# Reshaping a nanobody against a NADAR family protein

The surface covered by this nanobody (VHH) was mainly the face of a helix near the end of a NADAR family protein from *Tsukamurella spumae*. It combined hydrophobic side chains with acidic and polar ones.

Target sequence: MRVIDSFRGEHFFLSNFYPVGIRFRGNIFPSAEHAFMSAKTADERRIEAIRTAATPADAQRIGRSVPLVPDWDRIRFDVMAEVITAKFD

Starting nanobody: DVQLVESGGGVVQPGGSLRLSCVASGYTSSIALLGWYRQAPGKEREKVAHIYASGSTKYADSAKGRFTISRDESKNTVYLQMNSLRPEDTAAYYCRAVIFIGMANYWGQGTLVTVSS

In silico complex, binder last:
């Protein structure tokens, strides 16, 4: 499957930054990027820092340094699918 | 664009079974998730089951143990096998596709399932 190529496209990245309220796993996030980055960690303090980040770029920056949930590399595409699903709910 | 066409709905007695099918066509190569949802009259649409591109599945509590989602990638078709049907399963059932490219979301027109004695 070529799912990785889909994530790396410039237009896909820009779509993640679009400001829209997303209800995801019991929280409301200001963009798909915020929601996706929050899923990288189980640490509630870091999730809240990501949720309240002023911009998607800030959420991304915080998310790069979080302790990862188990099997992140294996599950991240399913997580992105879940985030996209929530965007339209 | 992705087009979704559901079939397999109908009228069935309590305890019966139905298999719903949804054929996806068009721009299907980047489908991230296929799913089944349902809406009973006067109620909000609710998730029934998801199948991810990875093959992972998730079910609503009301569906666990009774319903099975599966996919035939060669036919671009997702199925919902519904067993031990109950009157509260009566609803319009909708197929949903989510794709990675463009983060787009598509719905079918629905198929009606009626469970009545």
């Amino acid at each position: 499957m070529r799912v990785i190529d889909s994530f790396r496209g410039e237009h896909f990245f820009l779509s993640n930054f679009y400001p829209v309220g997303i209800r995801f796993r019991g929280n409301i996030f200001p963009s798909a990027e915020h929601a996706f980055m929050s899923a990288k960690t189980a640490d509630e303090r870091r999730i809240e820092a990501i949720r309240t980040a002023a911009t998607p770029a800030d959420a991304q920056r915080i998310g790069r340094s979080v302790p990862l949930v188990p099997d992140w590399d294996r599950i991240r595409f399913d997580v992105m699918a879940e985030v996209i699903t929530a965007k339209f709910d | 664009d992705v087009q979704l066409v559901e079939s397999g709905g109908g009228v069935v007695q309590p305890g019966g079974s139905l298999r719903l099918s949804c054929v996806a066509s068009g721009y299907t190569s980047s489908i991230a998730l296929l799913g089944w949802y349902r809406q009973a009259p006067g109620k909000e649409r609710e998730k029934v089951a998801h199948i991810y591109a990875s093959g992972s599945t998730k079910y609503a509590d009301s569906a666990k143990g009774r319903f099975t989602i599966s996919r035939d990638e060669s036919k671009n078709t997702v199925y919902l096998q519904m067993n031990s049907l109950r009157p509260e399963d009566t609803a319009a059932y909708y197929c949903r596709a989510v794709i990675f490219i463009g983060m787009a979301n598509y719905w079918g027109q629905g198929t009606l399932v009626t469970v009545s004695s």

Numbering runs sequentially along each chain, rather than following an antibody scheme. All structures and binding changes were computed, and none was measured at the bench.

The binder's CDR1 and CDR2 loops met the helix around target D78 and A81, while CDR3 lay over target I84, T85 and F88 and reached S15 and N16 nearby. Each variant was made from the current lead, initially the starting design, and compared with it.

## L33G and Y52R

The predicted outcome of L33G with Y52R was a greatly destabilized complex. Binder L33 in CDR1 had rested on target A81, and Y52 in CDR2 on D78 and A81. Losing this hydrophobic cover may have been costly, but the variant could not be placed reliably, and neither swap could be blamed alone.

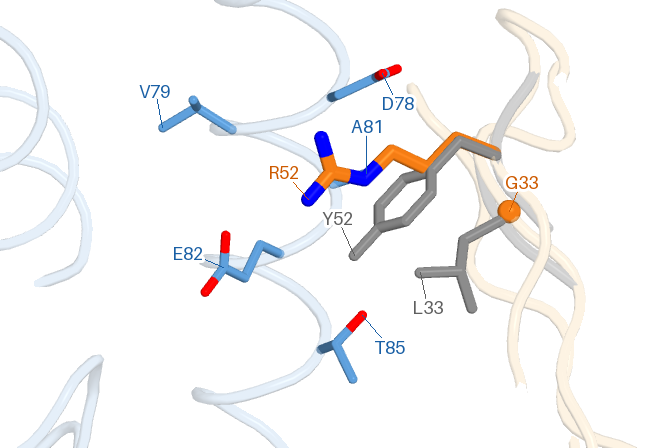
Y52R and L33G laid onto the earlier pose near D78, A81 and T85, with old side chains gray, new ones orange and target residues blue. Only one of the repeated predictions is pictured each time, with dashes for its possible hydrogen bonds; some don't hold up in repeat predictions, and the text doesn't count them.

## Y52R and I99T

With Y52R and I99T engineered in, the target was predicted to find the binder a far looser partner. Binder I99 in CDR3 had only grazed target I84. The pose was again uncertain. The shared Y52R suggested that arginine could not replace the ring's packing, despite the acids nearby, though it was never tried alone.

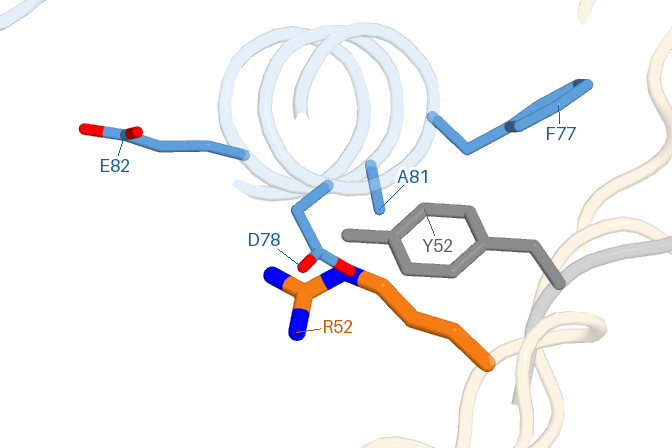
Y52R near target F77, D78, A81 and E82.

## S54N

The modelled complex bearing S54N was likely much looser than the current lead's. Binder S54 in CDR2 had hydrogen-bonded to target D78. Asparagine can also donate hydrogen bonds, but no dependable pose emerged, perhaps because its longer amide did not fit where the small hydroxyl had.

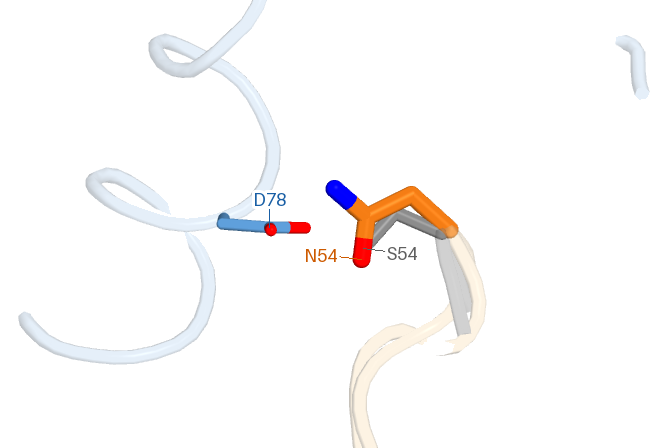
S54N laid onto the earlier pose beside target D78.

## N105I

The N105I variant looked like a worse binder in the prediction. Binder N105 in CDR3 had leaned against target F88. Isoleucine might seem a natural partner for that ring, but its placement was unresolved, leaving no contacts to explain the decline.

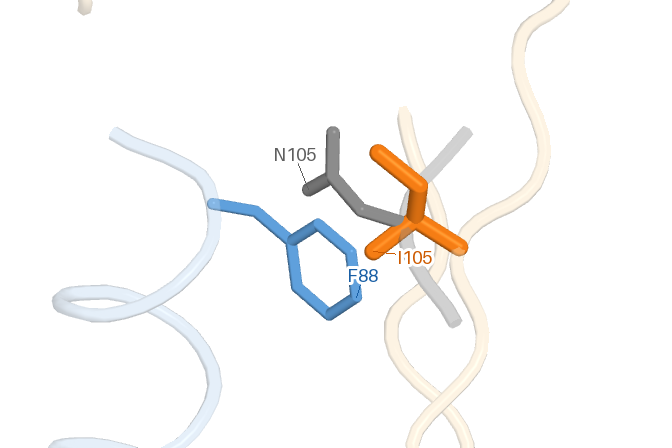
N105I beside target F88.

## M103Q

Engineered into the current lead, M103Q tightened predicted binding. Binder M103 in CDR3 had lain against target S15, N16 and I84. Glutamine stayed against S15 and I84 while adding hydrogen bonds to N16 and K87, although binder L33 eased away from target A81. An amide of similar length apparently suited this partly polar site better, and the swap was carried forward.

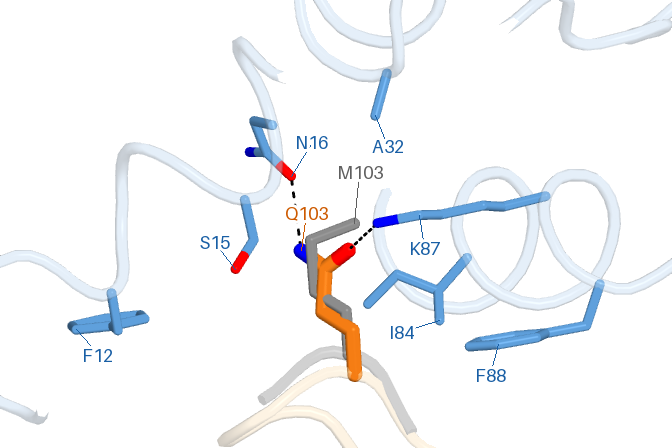
M103Q among target S15, N16, I84 and K87.

## S56H and R96L

Together, S56H and R96L sharply destabilized the computed complex. Binder S56 in CDR2 had hydrogen-bonded to target D78. Binder R96 in CDR3 had formed a hydrogen bond to the backbone of target T85 and a salt bridge with D89, neither possible for a leucine side chain. No trustworthy pose was found, and either swap could have contributed.

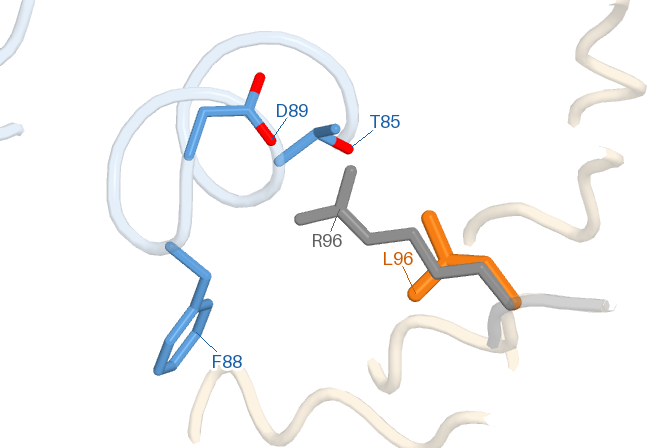
R96L laid onto the earlier pose near target T85, F88 and D89.

## L33E

Given L33E, the binder was expected to be a much looser partner for the target. Binder L33 had by now only brushed target A81 and T85. The variant's position was uncertain, but a carboxylate may have been unwelcome in a sheltered spot on an already acidic helix.

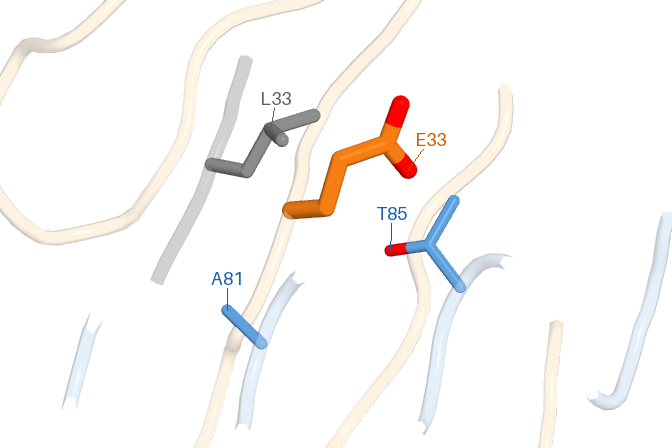
L33E near target A81 and T85.

## Q103Y

The complex with Q103Y was predicted to be far looser than with the current lead. Binder Q103 had bridged target N16 and K87 through its amide. A bulky, rigid tyrosine probably could not reproduce that fit, although there was no reliable pose to confirm this.

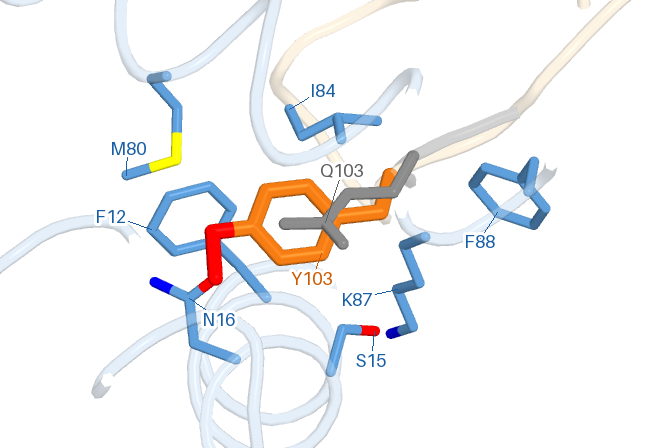
Q103Y among target S15, N16, I84 and K87.

## Q103E

As modelled, the Q103E variant looked like a weaker binder. Glutamate formed a salt bridge with target K87, hydrogen-bonded to S15 and touched I84 and F88, but lost glutamine's bond to N16. The new ion pair may not have repaid that loss and the cost of partly burying a charge.

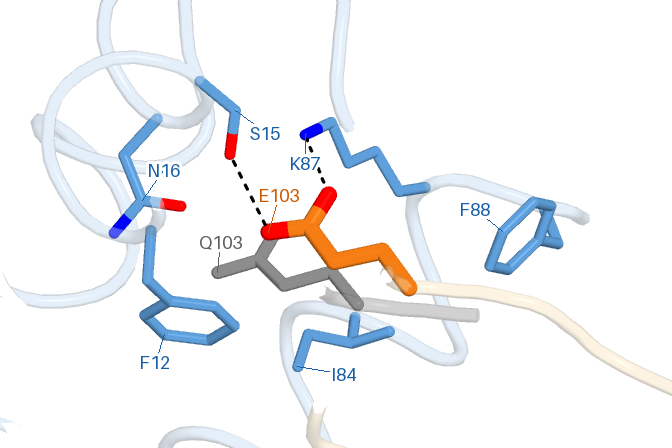
Q103E near target S15, N16, K87 and F88.

## R96N and N105S

Introduced together, R96N and N105S loosened predicted binding. Binder N96 made no lasting target contact, giving up arginine's links to T85 and D89, while S105 still met target F88. Binder framework residue K47 picked up a salt bridge with D89, and L33 returned to target A81. The shortened side chain at 96 was the likelier cause, though the pair could not establish that.

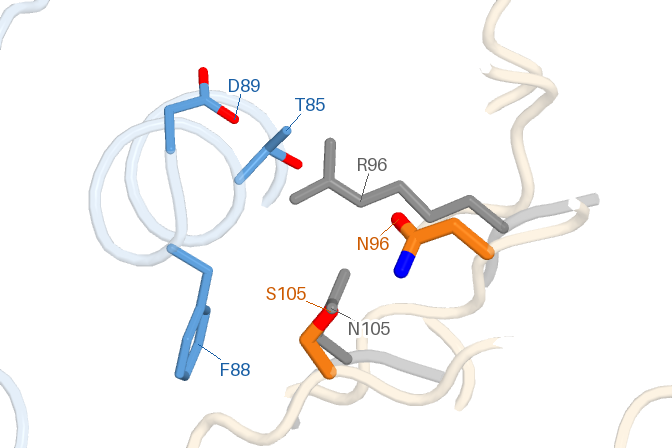
R96N and N105S near target T85, F88 and D89.

## F100I and A104G

The computed outcome of F100I with A104G, both in CDR3, was a more stable complex. Binder I100 covered target M80, A81 and I84 as phenylalanine had, while G104 gave up alanine's faint touch on F88. Binder Y52 gained contact with target E82, and R96 settled against T85. A slimmer, more flexible loop may have seated better, but the credit could not be divided. Both swaps entered the current lead.

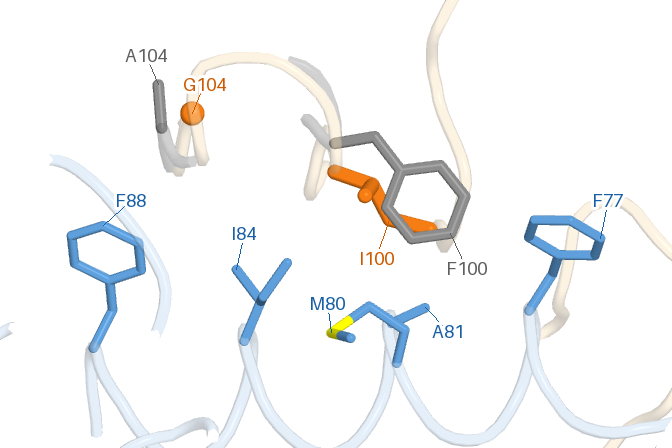
F100I and A104G near target M80, A81, I84 and F88.

## N105S

With N105S alone added, the target was predicted to find the binder a tighter partner, and the swap was kept. Serine rested against target F88 just as asparagine had, so the contacts did not explain the gain. Alongside the isoleucine result, it suggested a preference for a small polar residue. It also strengthened the suspicion that R96N had caused the earlier pair's decline.

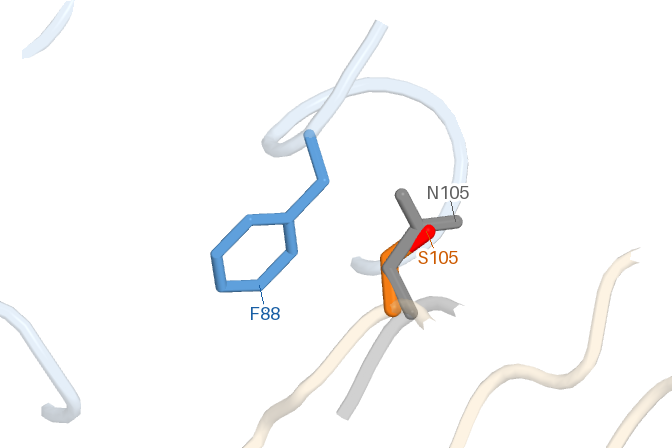
N105S beside target F88.

## L33S and R96F

The modelled complex bearing L33S and R96F was likely much looser than the current lead's. Binder S33 gained a hydrogen bond to target T85, and F96 lay against F88 instead of bonding to T85 and D89. The binder shifted: its K47 paired with D89, but Y52 left target D78, and I100 left M80 and A81. The new contacts apparently could not compensate for the disturbed packing.

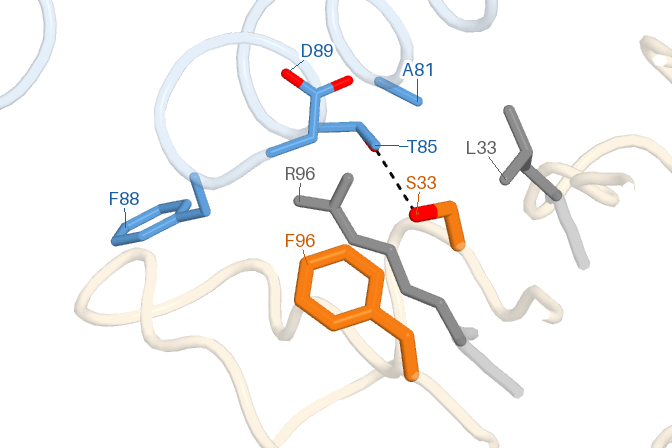
R96F and L33S near target A81, T85, F88 and D89.

## S56T

The S56T variant looked like neither a better nor a worse binder in the prediction. Binder S56 had drifted to the edge of contact with target D78, and threonine restored the hydrogen bond. An exposed bond competes with water, which may be why it added little. The current lead stayed unchanged.

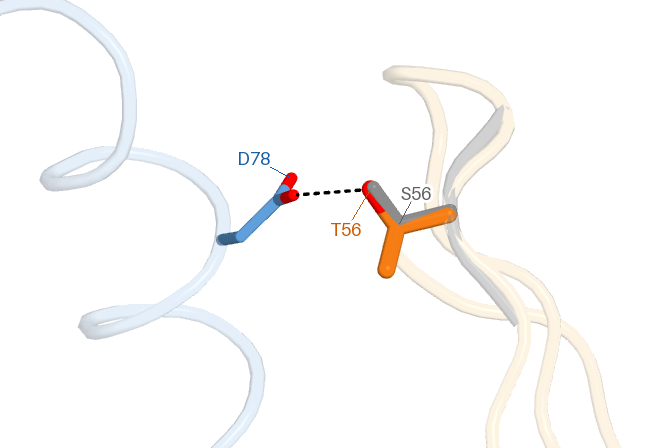
S56T beside target D78, with the old binder laid onto the new pose.

## A32G and S56T

Engineered in as a pair, A32G and S56T tightened predicted binding, and both were carried forward. Binder T56 again hydrogen-bonded to target D78, while G32 in CDR1 skimmed A81 as alanine had. Since S56T alone had been neutral, the gain pointed to A32G, by itself or in concert with threonine. The contacts offered no reason, though glycine may have let the loop relax.

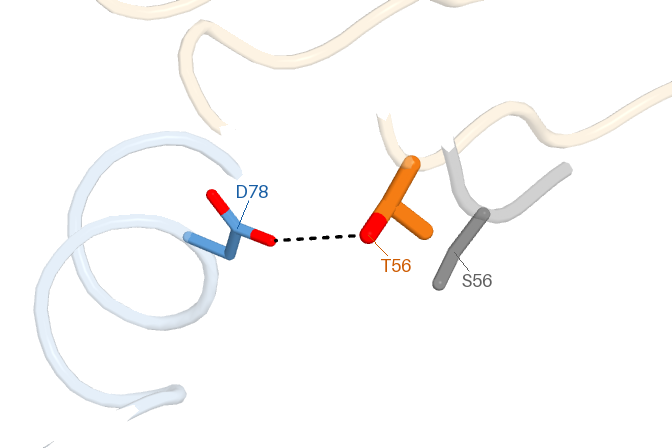
S56T beside target D78.

## S54V

The predicted outcome of S54V was a heavily destabilized complex. Binder S54 had hydrogen-bonded to target D78, whereas valine made only glancing contact. Replacing the hydroxyl with a branched hydrocarbon probably deprived the carboxylate of an important partner.

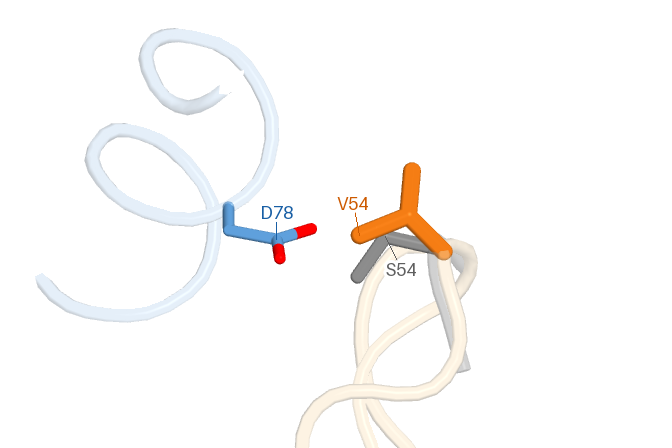
S54V beside target D78.

## R96L

Carrying R96L alone, the binder was expected to be a far looser partner. Leucine traded arginine's bonds to target T85 and D89 for contact with F88, and the pose moved. Binder L33 and framework Y37 gained packing, but T56 lost its hydrogen bond to target D78, as did Q103 to K87. This single swap suggested that arginine held the wider interface in register.

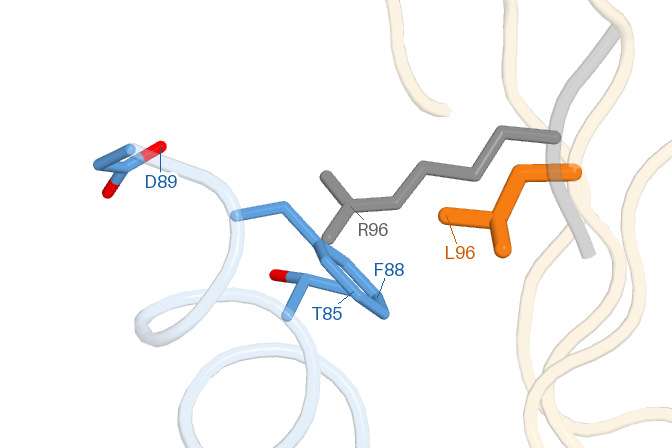
R96L near target T85, F88 and D89.

## S54F

The complex with S54F was predicted to be much looser than with the current lead. In a shifted pose, the ring reached target V3, I4, F77 and D78, and the binder's backbone at 54–56 hydrogen-bonded to D78. A richer set of contacts thus did not replace serine's side-chain bond. Like asparagine and valine, phenylalanine seemed unable to match its compact fit.

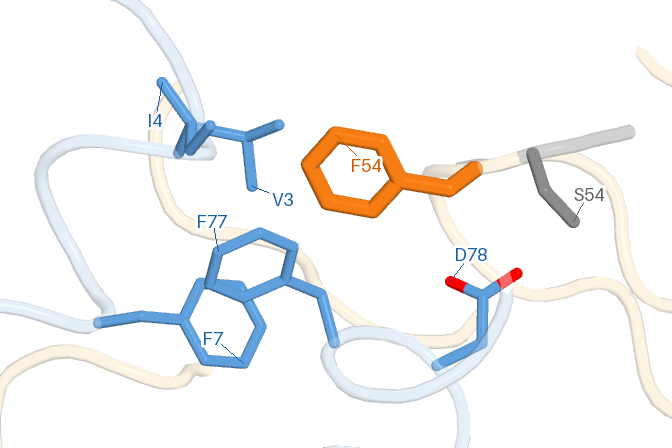
S54F among target V3, I4, F77 and D78.

## G104V

The G104V variant looked like a far worse binder in the model. Binder G104 had lightly touched target I84 and F88, and valine only grazed F88. Binder Q103 lost contact with F88 and met F12, while I100 reached target F77. A branched residue may have reshaped a loop that benefited from glycine's freedom.

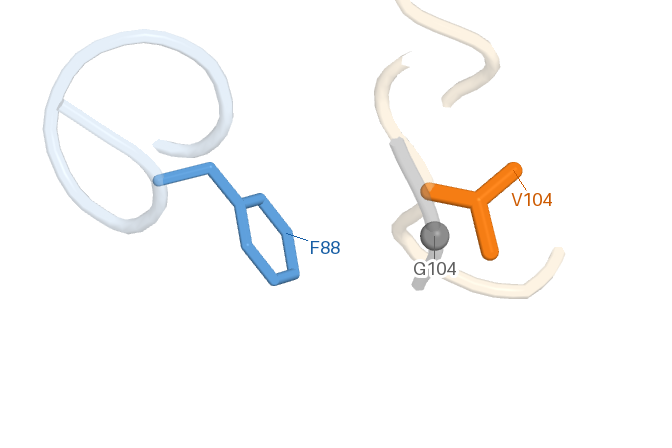
G104V beside target F88.

## The resulting design

The best design combined A32G, S56T, F100I, M103Q, A104G and N105S. It was predicted to bind far better than the starting nanobody, with a confidently modelled interface.

Final sequence: DVQLVESGGGVVQPGGSLRLSCVASGYTSSIGLLGWYRQAPGKEREKVAHIYASGTTKYADSAKGRFTISRDESKNTVYLQMNSLRPEDTAAYYCRAVIIIGQGSYWGQGTLVTVSS

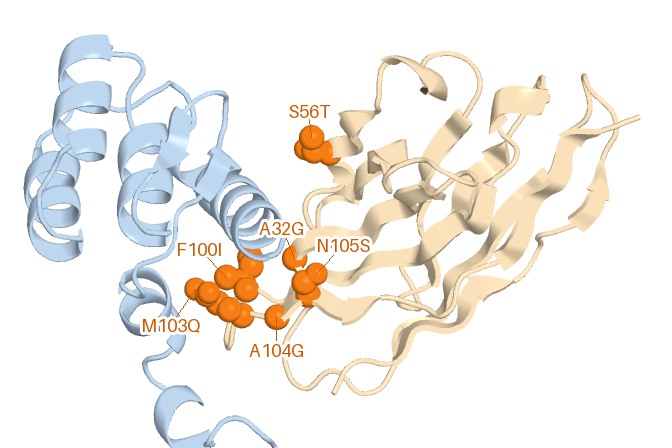
The final complex, with the target pale blue, the binder pale orange and side chains that differ from the start as orange spheres.

## What this target wants from a binder

The predictions favored polar anchors at both ends of the helix. At target D78, that meant a small hydroxyl at binder position 54, supported by threonine at 56. At the other end, it meant arginine at binder 96, reaching the backbone of target T85 and the charge of D89. A neutral glutamine at binder 103 linked target N16 and K87.

Between the anchors, the favored design supplied hydrophobic cover: binder Y52 over target D78, A81 and E82, V98 over I84 and T85, and I100 against F12 and A81. Small residues suited the margins, with serine at binder 105 beside target F88 and glycines at 32 and 104, although both glycines, like I100, arrived in paired swaps.

The predictions argued against replacing binder S54 or R96, placing an acid at 33 or 103, and adding tyrosine at 103, valine at 104 or isoleucine at 105. Arginine at 52 was also suspect. New contacts were no guarantee of tighter predicted binding, especially when they came at an anchor's expense.